Scientist: Which surface of the target, the Rho-binding antiterminator from Piscirickettsiaceae, does this antibody Fv cover?

The target sequence is: MPIACDLYSQLELAAMRGQTVELYANNDLRYRGPISTLATEKGKEYLVTPEQQKIPLEEIDRIETLN

The starting design is: VH: QVHLEESGGGLVKPGGSLRLSCVASGFTFSSSAMSWIRQAPGKGLEWLSYISRDGSIISNADSMKGRFTISRDNARSSLYLQVHSLRVEDTAVYYCARGLLNVIVLDDEGQHWGQGTLVTVSS VL: QSALTQPPSASGTPGQRVTISCSGSSSNIGRFIVHWYQQLPGTAPKLLIYSDSNRPSGVPDRFSGSRSGTSASLAISGLRSEDEADYYCAATDQKDMSYVFGTGTKVTVL

In silico complex, binder last:
Amino acid sequence: MPIACDLYSQLELAAMRGQTVELYANNDLRYRGPISTLATEKGKEYLVTPEQQKIPLEEIDRIETLN
Amino acid sequence: QVHLEESGGGLVKPGGSLRLSCVASGFTFSSSAMSWIRQAPGKGLEWLSYISRDGSIISNADSMKGRFTISRDNARSSLYLQVHSLRVEDTAVYYCARGLLNVIVLDDEGQHWGQGTLVTVSS
Amino acid sequence: QSALTQPPSASGTPGQRVTISCSGSSSNIGRFIVHWYQQLPGTAPKLLIYSDSNRPSGVPDRFSGSRSGTSASLAISGLRSEDEADYYCAATDQKDMSYVFGTGTKVTVL
Repeated sequence: MPIACDLYSQLELAAMRGQTVELYANNDLRYRGPISTLATEKGKEYLVTPEQQKIPLEEIDRIETLN
Repeated sequence: QVHLEESGGGLVKPGGSLRLSCVASGFTFSSSAMSWIRQAPGKGLEWLSYISRDGSIISNADSMKGRFTISRDNARSSLYLQVHSLRVEDTAVYYCARGLLNVIVLDDEGQHWGQGTLVTVSS
Repeated sequence: QSALTQPPSASGTPGQRVTISCSGSSSNIGRFIVHWYQQLPGTAPKLLIYSDSNRPSGVPDRFSGSRSGTSASLAISGLRSEDEADYYCAATDQKDMSYVFGTGTKVTVL
């Protein structure tokens, strides 16, 4: 399932603010860390980490921002 | 193929107003953040404004000084920039583009800008 | 409005290496990644390097980028006539939540 628009907007804000995030799919933690950039490639959406890993945003249904 | 087509430019007197439009095709417009950028003749690039995919987040450059308003119509795959109180220094080519800020698009050889529309502000 | 500082020009002969500096501050390059854009004469800019050092598909490996501290650098190795263009760095600036382009560098192939 593509990430919901409101959740994606939370990631956009977190990236603009330099915040750390936690990404969940069905209560499973899929990523905790900073956002280097958000990217779209071949119609799929990713969070790119400072280590240049692409974390898929498909199936993400909850996001927490950490200050 | 991804295509962005700007329109609405032209010759306008100082103090005038224009509405710039950008029509998108070849991608899901409603899933893409968008920006407006301008380039004065012989000068560099200046980012103006950003709007998130659902319009809930808008960020504007200080240079706009409240004179420019970004908006979008996802049903018509269209992005807009309303420009008011135009000054000679607003003379530029105005581009629309996907993303910017902390959002990028890696498809299609990295080409996600329109070809621009010229605004000339002159007495 | 803030801008990232670049040299106004750079030049080389075919086959040479050219580097372009991009100087910013703690609120932009010091916190956020740098993208580079290439603008060929008479065209819209296109993404050349993203997230400091990555090349999109279709960009030759003779283009490379790096970021350190509050500065970034673009290198063009094996300079070719088709590399004659304007080059811009860009980054988010947290101070005013804006996007800031560099001042631009015209690369000339001699």

Colleague: It covers a helical face bearing Glu12, Ala15 and Met16, and a strand from Ser36 to Glu41 that pairs with the backbone of CDR-H3. All structures and binding outcomes here are predictions from modeled interfaces, not measurements.

Antibody residues carry HC or LC for heavy or light chain, and unmarked residues are the target's. Numbering is sequential along each chain. The parent sequence is the best design so far.

Scientist: How does HC p.Arg53His/LC p.Phe32Met fare?

Colleague: It underperforms the start in silico and is dropped. HC His53 still rests against Tyr8 but lacks the longer arginine's salt bridge to Glu45, while LC Met32 gives up the phenylalanine's packing on Met16. Either loss could matter.

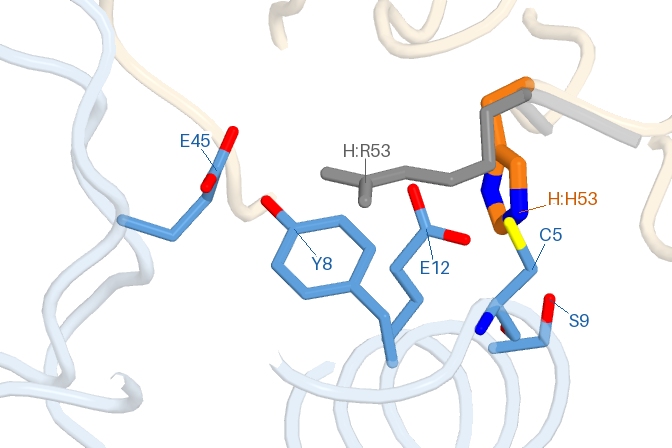
HC p.Arg53His, with the old side chain gray, the new one orange, and target residues including Tyr8 and Glu45 blue. Here and below, any dashes link polar atoms that lie close in one sampled model; the description keeps to bonds found in a majority of the models.

Scientist: What about HC p.Ser32Asp/HC p.Leu106Ile/LC p.Phe32Tyr?

Colleague: This candidate outperforms the start in silico and becomes the parent sequence. The added hydroxyl lets LC Tyr32 hydrogen-bond to the Ala15 backbone. HC Ile106 extends the backbone pairing from Thr40 to Lys42, perhaps because beta-branched residues favor strands. Lys42 also trades a bond with HC Asp107 for a salt bridge with HC Asp108. HC Asp32 makes no lasting contact.

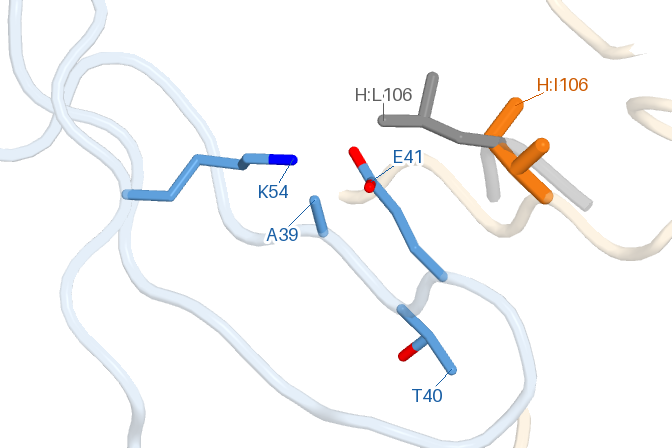
HC p.Leu106Ile beside target Thr40 and Glu41.

Scientist: And HC p.Tyr50Met/HC p.Asp54Asn/HC p.Asp107Trp?

Colleague: In silico, it underperforms the parent sequence by a wide margin. HC Met50 lacks the hydroxyl that bonds to Glu12. HC Asn54 bonds to Ser9 and HC Trp107 spreads over Ala39, Glu41, Val48 and Lys54, but HC Ile104 loses its backbone bond to Leu38. The bulky ring may disturb the strand pairing.

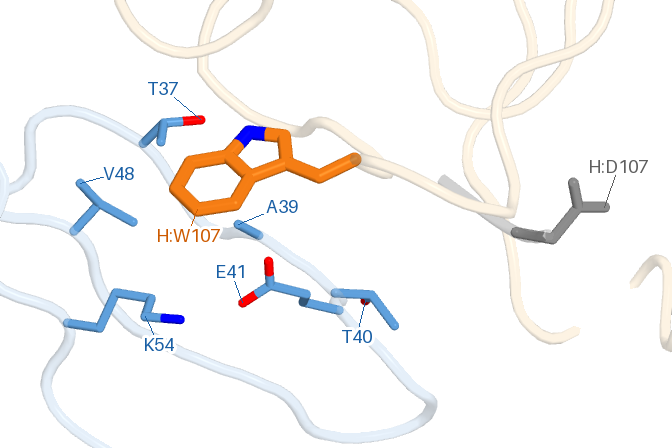
HC p.Asp107Trp near target Ala39, Glu41, Val48 and Lys54, with the old binder laid onto the new pose.

Scientist: What comes of HC p.Tyr50Trp/HC p.Asp54Phe/LC p.Asp52Met?

Colleague: It underperforms heavily in silico. The new side chains lie against Met16, Cys5 and Gln52 respectively, but the hydrogen bonds from HC Tyr50 to Glu12 and LC Asp52 to Gln52 disappear. Nonpolar contact seems a poor substitute for them.

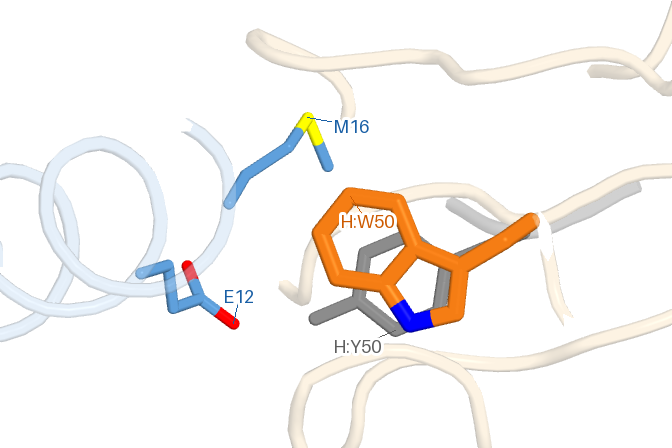
HC p.Tyr50Trp with target Glu12 and Met16.

Scientist: How about HC p.Arg53Pro/HC p.Ser56Asp/HC p.Val105Ala?

Colleague: This one greatly underperforms in silico. The model finds no reliable placement, so contacts cannot explain the result. Proline cannot keep the Glu45 salt bridge and might distort CDR-H2, but that is conjecture.

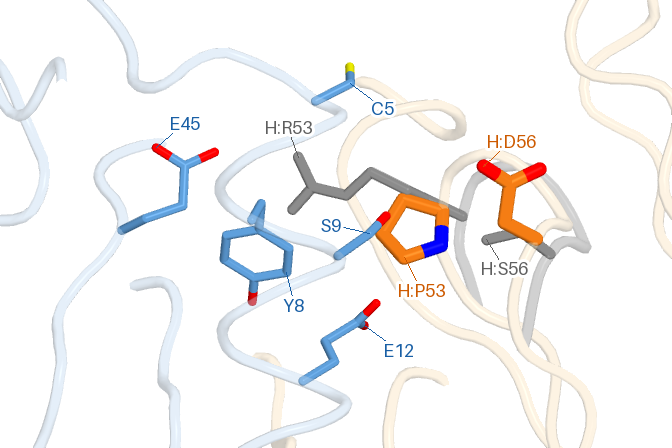
HC p.Arg53Pro/HC p.Ser56Asp with target Tyr8, Ser9 and Glu45.

Scientist: What does HC p.Asn102Val/HC p.Val105Ile/LC p.Ser53Asn do?

Colleague: It outperforms the parent sequence by far in silico, and all three edits carry forward. HC Val102 keeps its backbone's bonds to Thr37 and Leu38 and now touches Met16 as well as Ala15. That nonpolar patch plausibly suits valine better than a polar amide. HC Ile105 stays against Thr40 and LC Asn53 grazes Gln52, so their share of the gain is unknown.

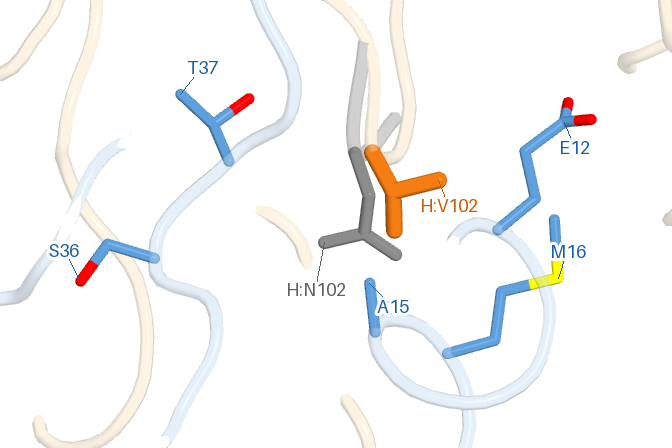
HC p.Asn102Val among target Glu12, Ala15, Met16 and Thr37.

Scientist: And LC p.Arg31Leu/LC p.Ile33Val?

Colleague: The pair outperforms in silico, giving a new parent sequence. LC Val33 retains contact with Ser36 and Thr37 and adds a backbone-to-backbone bond with Ser36, possibly because a smaller side chain lets the loop approach. LC Leu31 only brushes Ile35 and Ser36, where arginine has no stable contact.

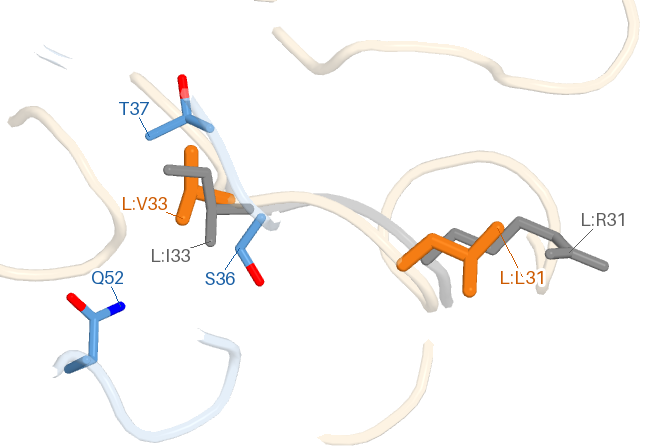
LC p.Arg31Leu/LC p.Ile33Val near target Ser36 and Thr37.

Scientist: Where does HC p.Ile104Arg/HC p.Asp107Tyr/LC p.Gln94Arg land?

Colleague: It underperforms severely in silico. HC Arg104 preserves the strand pairing but loses isoleucine's nonpolar contact with Ala39, and HC Tyr107 finds no partner. LC Arg94 loses the bond to the Arg17 backbone and sets one positive residue against another. The LC Val33 bond to Ser36 also goes.

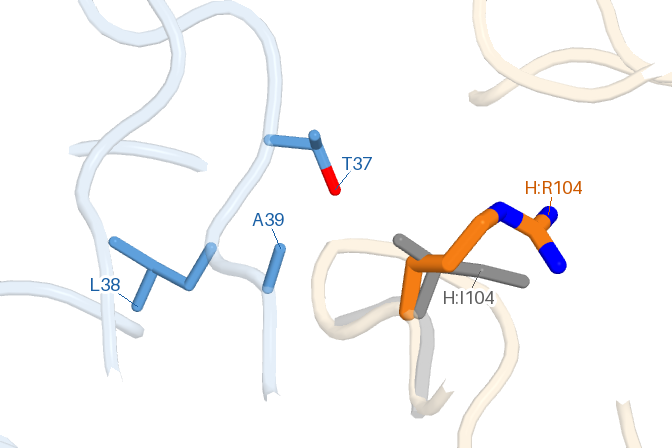
HC p.Ile104Arg alongside target Thr37, Leu38 and Ala39.

Scientist: What happens with HC p.Tyr50Asn/HC p.Leu101His/LC p.Tyr32Trp?

Colleague: The candidate underperforms in silico, and its pose shifts. The short HC Asn50 hardly reaches Glu12. HC His101 bonds to that glutamate instead, but gives up leucine's contact with Met16. LC Trp32 rests on Thr37 without tyrosine's bond to Ala15. The replacement contacts apparently fall short.

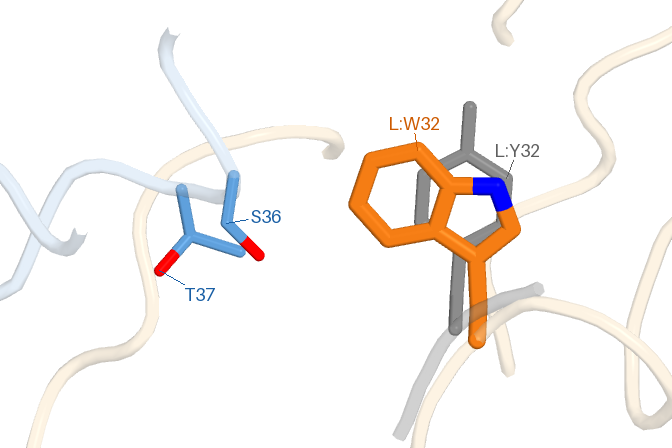
LC p.Tyr32Trp near target Ser36 and Thr37, with the old binder laid onto the new pose.

Scientist: And HC p.Val103Ile/HC p.Ile104Leu/HC p.Asp108Asn?

Colleague: In silico it underperforms. HC Ile103 adds Tyr8 and Glu12 to its Leu38 contact, and HC Leu104 keeps the same partners. Neutral HC Asn108, however, loses the Lys42 salt bridge, which may cost more than the extra packing returns.

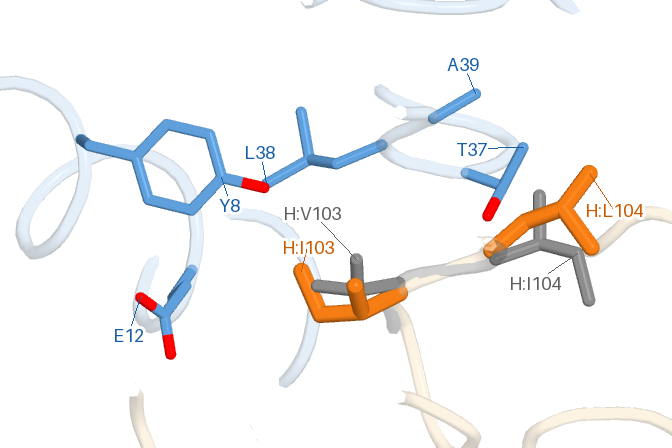
HC p.Val103Ile/HC p.Ile104Leu with target Tyr8, Glu12, Leu38 and Ala39.

Scientist: How does HC p.Ile57Tyr/LC p.Tyr32Asn/LC p.Ser51Lys compare?

Colleague: By a large margin, it underperforms in silico. HC Tyr57 stays on the helix but loses Glu12, and LC Asn32 bonds to Ser36 in place of Ala15. LC Lys51 exchanges a bond to Gln52 for a salt bridge with Glu41, yet sits near Lys54, where repulsion may offset the attraction.

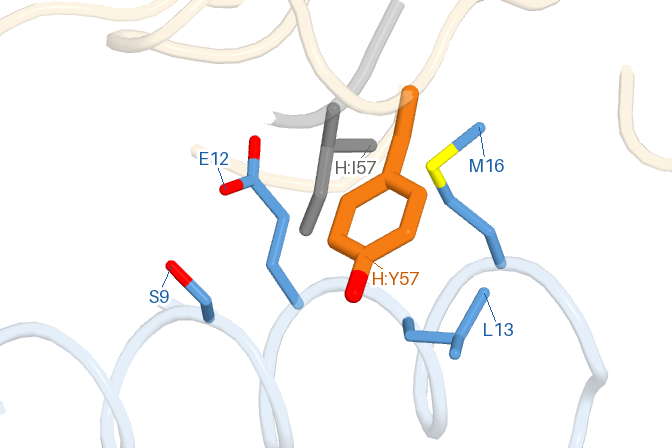
HC p.Ile57Tyr with target Ser9, Glu12, Leu13 and Met16.

Scientist: What about HC p.Asp54Ser/LC p.Gln94Ser?

Colleague: It roughly matches the parent sequence in silico and is not adopted. The smaller serines only skim Cys5 and the Arg17 region, losing glutamine's hydrogen bond, while the LC Leu31 backbone gains one to Ser36. Either the changes balance or the lost contacts matter little.

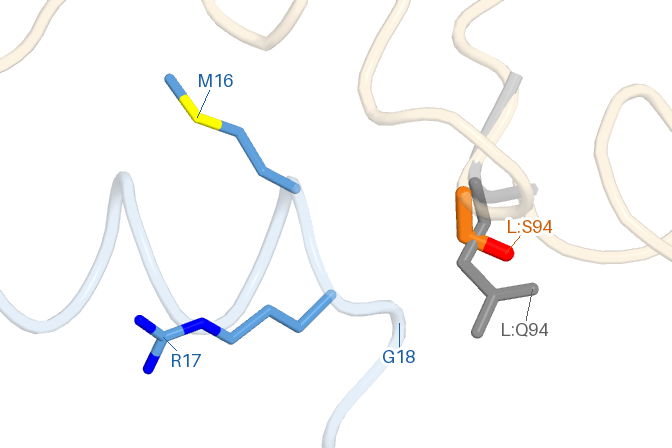
LC p.Gln94Ser beside target Met16, Arg17 and Gly18.

Scientist: And HC p.Ile105His/HC p.Ile106Leu/LC p.Gln94Glu?

Colleague: That combination underperforms in silico. HC His105 replaces packing on Thr40 with a hydrogen bond, and LC Glu94 loses the Arg17 backbone bond without forming a salt bridge. Restoring HC Leu106 comes with loss of the Lys42 backbone pairing, which fits the idea that isoleucine supports the strand.

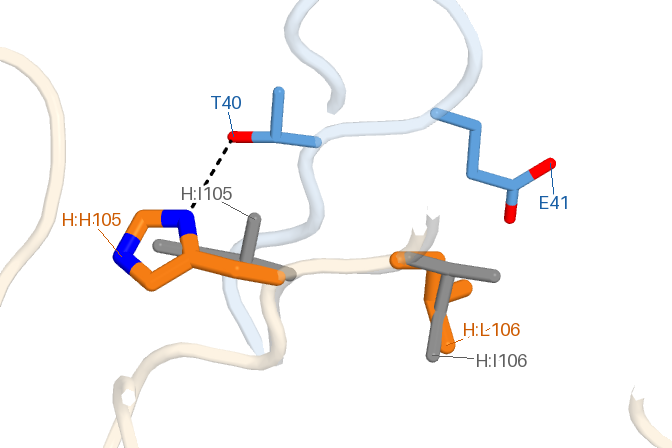
HC p.Ile105His/HC p.Ile106Leu beside target Thr40 and Glu41.

Scientist: What is the result for HC p.Ser52Val/LC p.Tyr50Leu/LC p.Ser51Glu?

Colleague: It underperforms the parent sequence in silico. HC Val52 gains contact with Glu12, but framework residue LC Leu50 loses most of tyrosine's contact with Glu41. LC Glu51 forms a salt bridge to Lys54 while sitting near Glu41. This mirrors LC Lys51: either charge meets a like-charged neighbor.

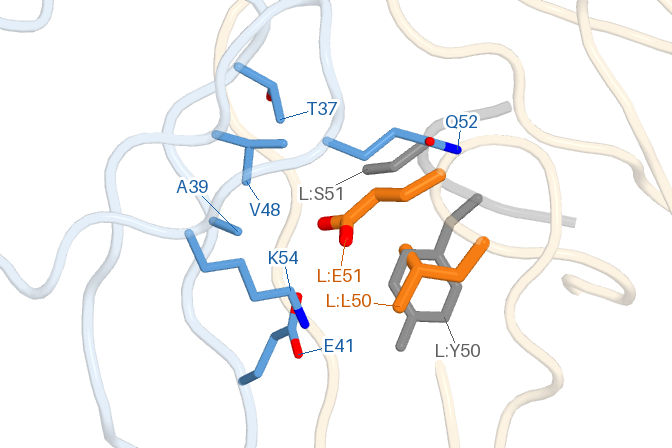
LC p.Tyr50Leu/LC p.Ser51Glu near target Glu41, Val48 and Lys54.

Scientist: How does HC p.Tyr50Ser/LC p.Leu31Thr/LC p.Tyr50Gln do?

Colleague: It underperforms sharply in silico. HC Ser50 reaches neither Glu12 nor Met16, LC Gln50 lets go of Glu41, and LC Thr31 remains peripheral. Losing the tyrosines' reach and broad rings is the likeliest explanation.

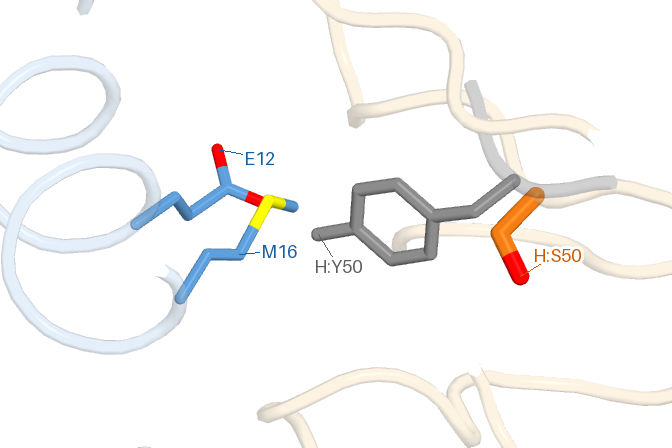
HC p.Tyr50Ser with target Glu12 and Met16.

Scientist: Which design is best overall?

Colleague: The current parent sequence, which far outperforms the start in silico and has a confidently predicted interface. It carries HC p.Ser32Asp/p.Asn102Val/p.Val105Ile/p.Leu106Ile and LC p.Arg31Leu/p.Phe32Tyr/p.Ile33Val/p.Ser53Asn.

Its sequence is: VH: QVHLEESGGGLVKPGGSLRLSCVASGFTFSSDAMSWIRQAPGKGLEWLSYISRDGSIISNADSMKGRFTISRDNARSSLYLQVHSLRVEDTAVYYCARGLLVVIIIDDEGQHWGQGTLVTVSS VL: QSALTQPPSASGTPGQRVTISCSGSSSNIGLYVVHWYQQLPGTAPKLLIYSDNNRPSGVPDRFSGSRSGTSASLAISGLRSEDEADYYCAATDQKDMSYVFGTGTKVTVL

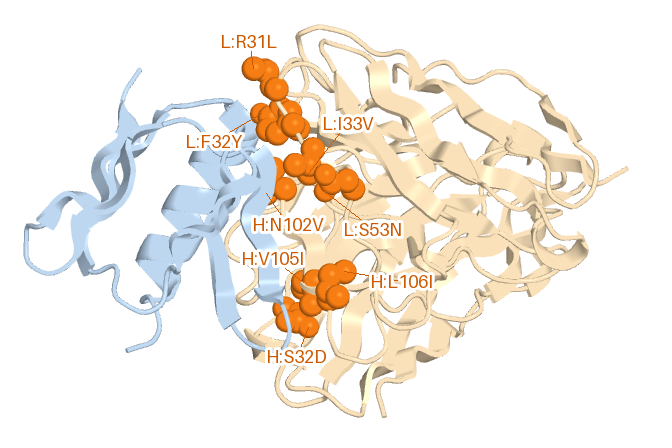
The final complex, with the target pale blue, the binder pale orange, and side chains that differ from the start as orange spheres.

Scientist: So what does this target want from a binder?

Colleague: Because the edits come in groups, single-position preferences are inferences. The predictions favor valines and isoleucines at HC 102 to 106, with backbone pairing to Leu38, Thr40 and Lys42, and a compact LC Val33 pairing with Ser36. On the helix, they favor nonpolar HC Ile57, HC Leu101 and HC Val102 around Met16, with HC Tyr50 bonding to Glu12 and LC Tyr32 to the Ala15 backbone. Around these sit salt bridges from HC Arg53 to Glu45 and HC Asp108 to Lys42, and LC Tyr50 against Glu41.

They disfavor replacing those tyrosines, breaking those salt bridges, a charge at LC 51 or LC 94, and a large ring at HC 107. Added packing does not appear to make up for lost backbone pairing or polar partners.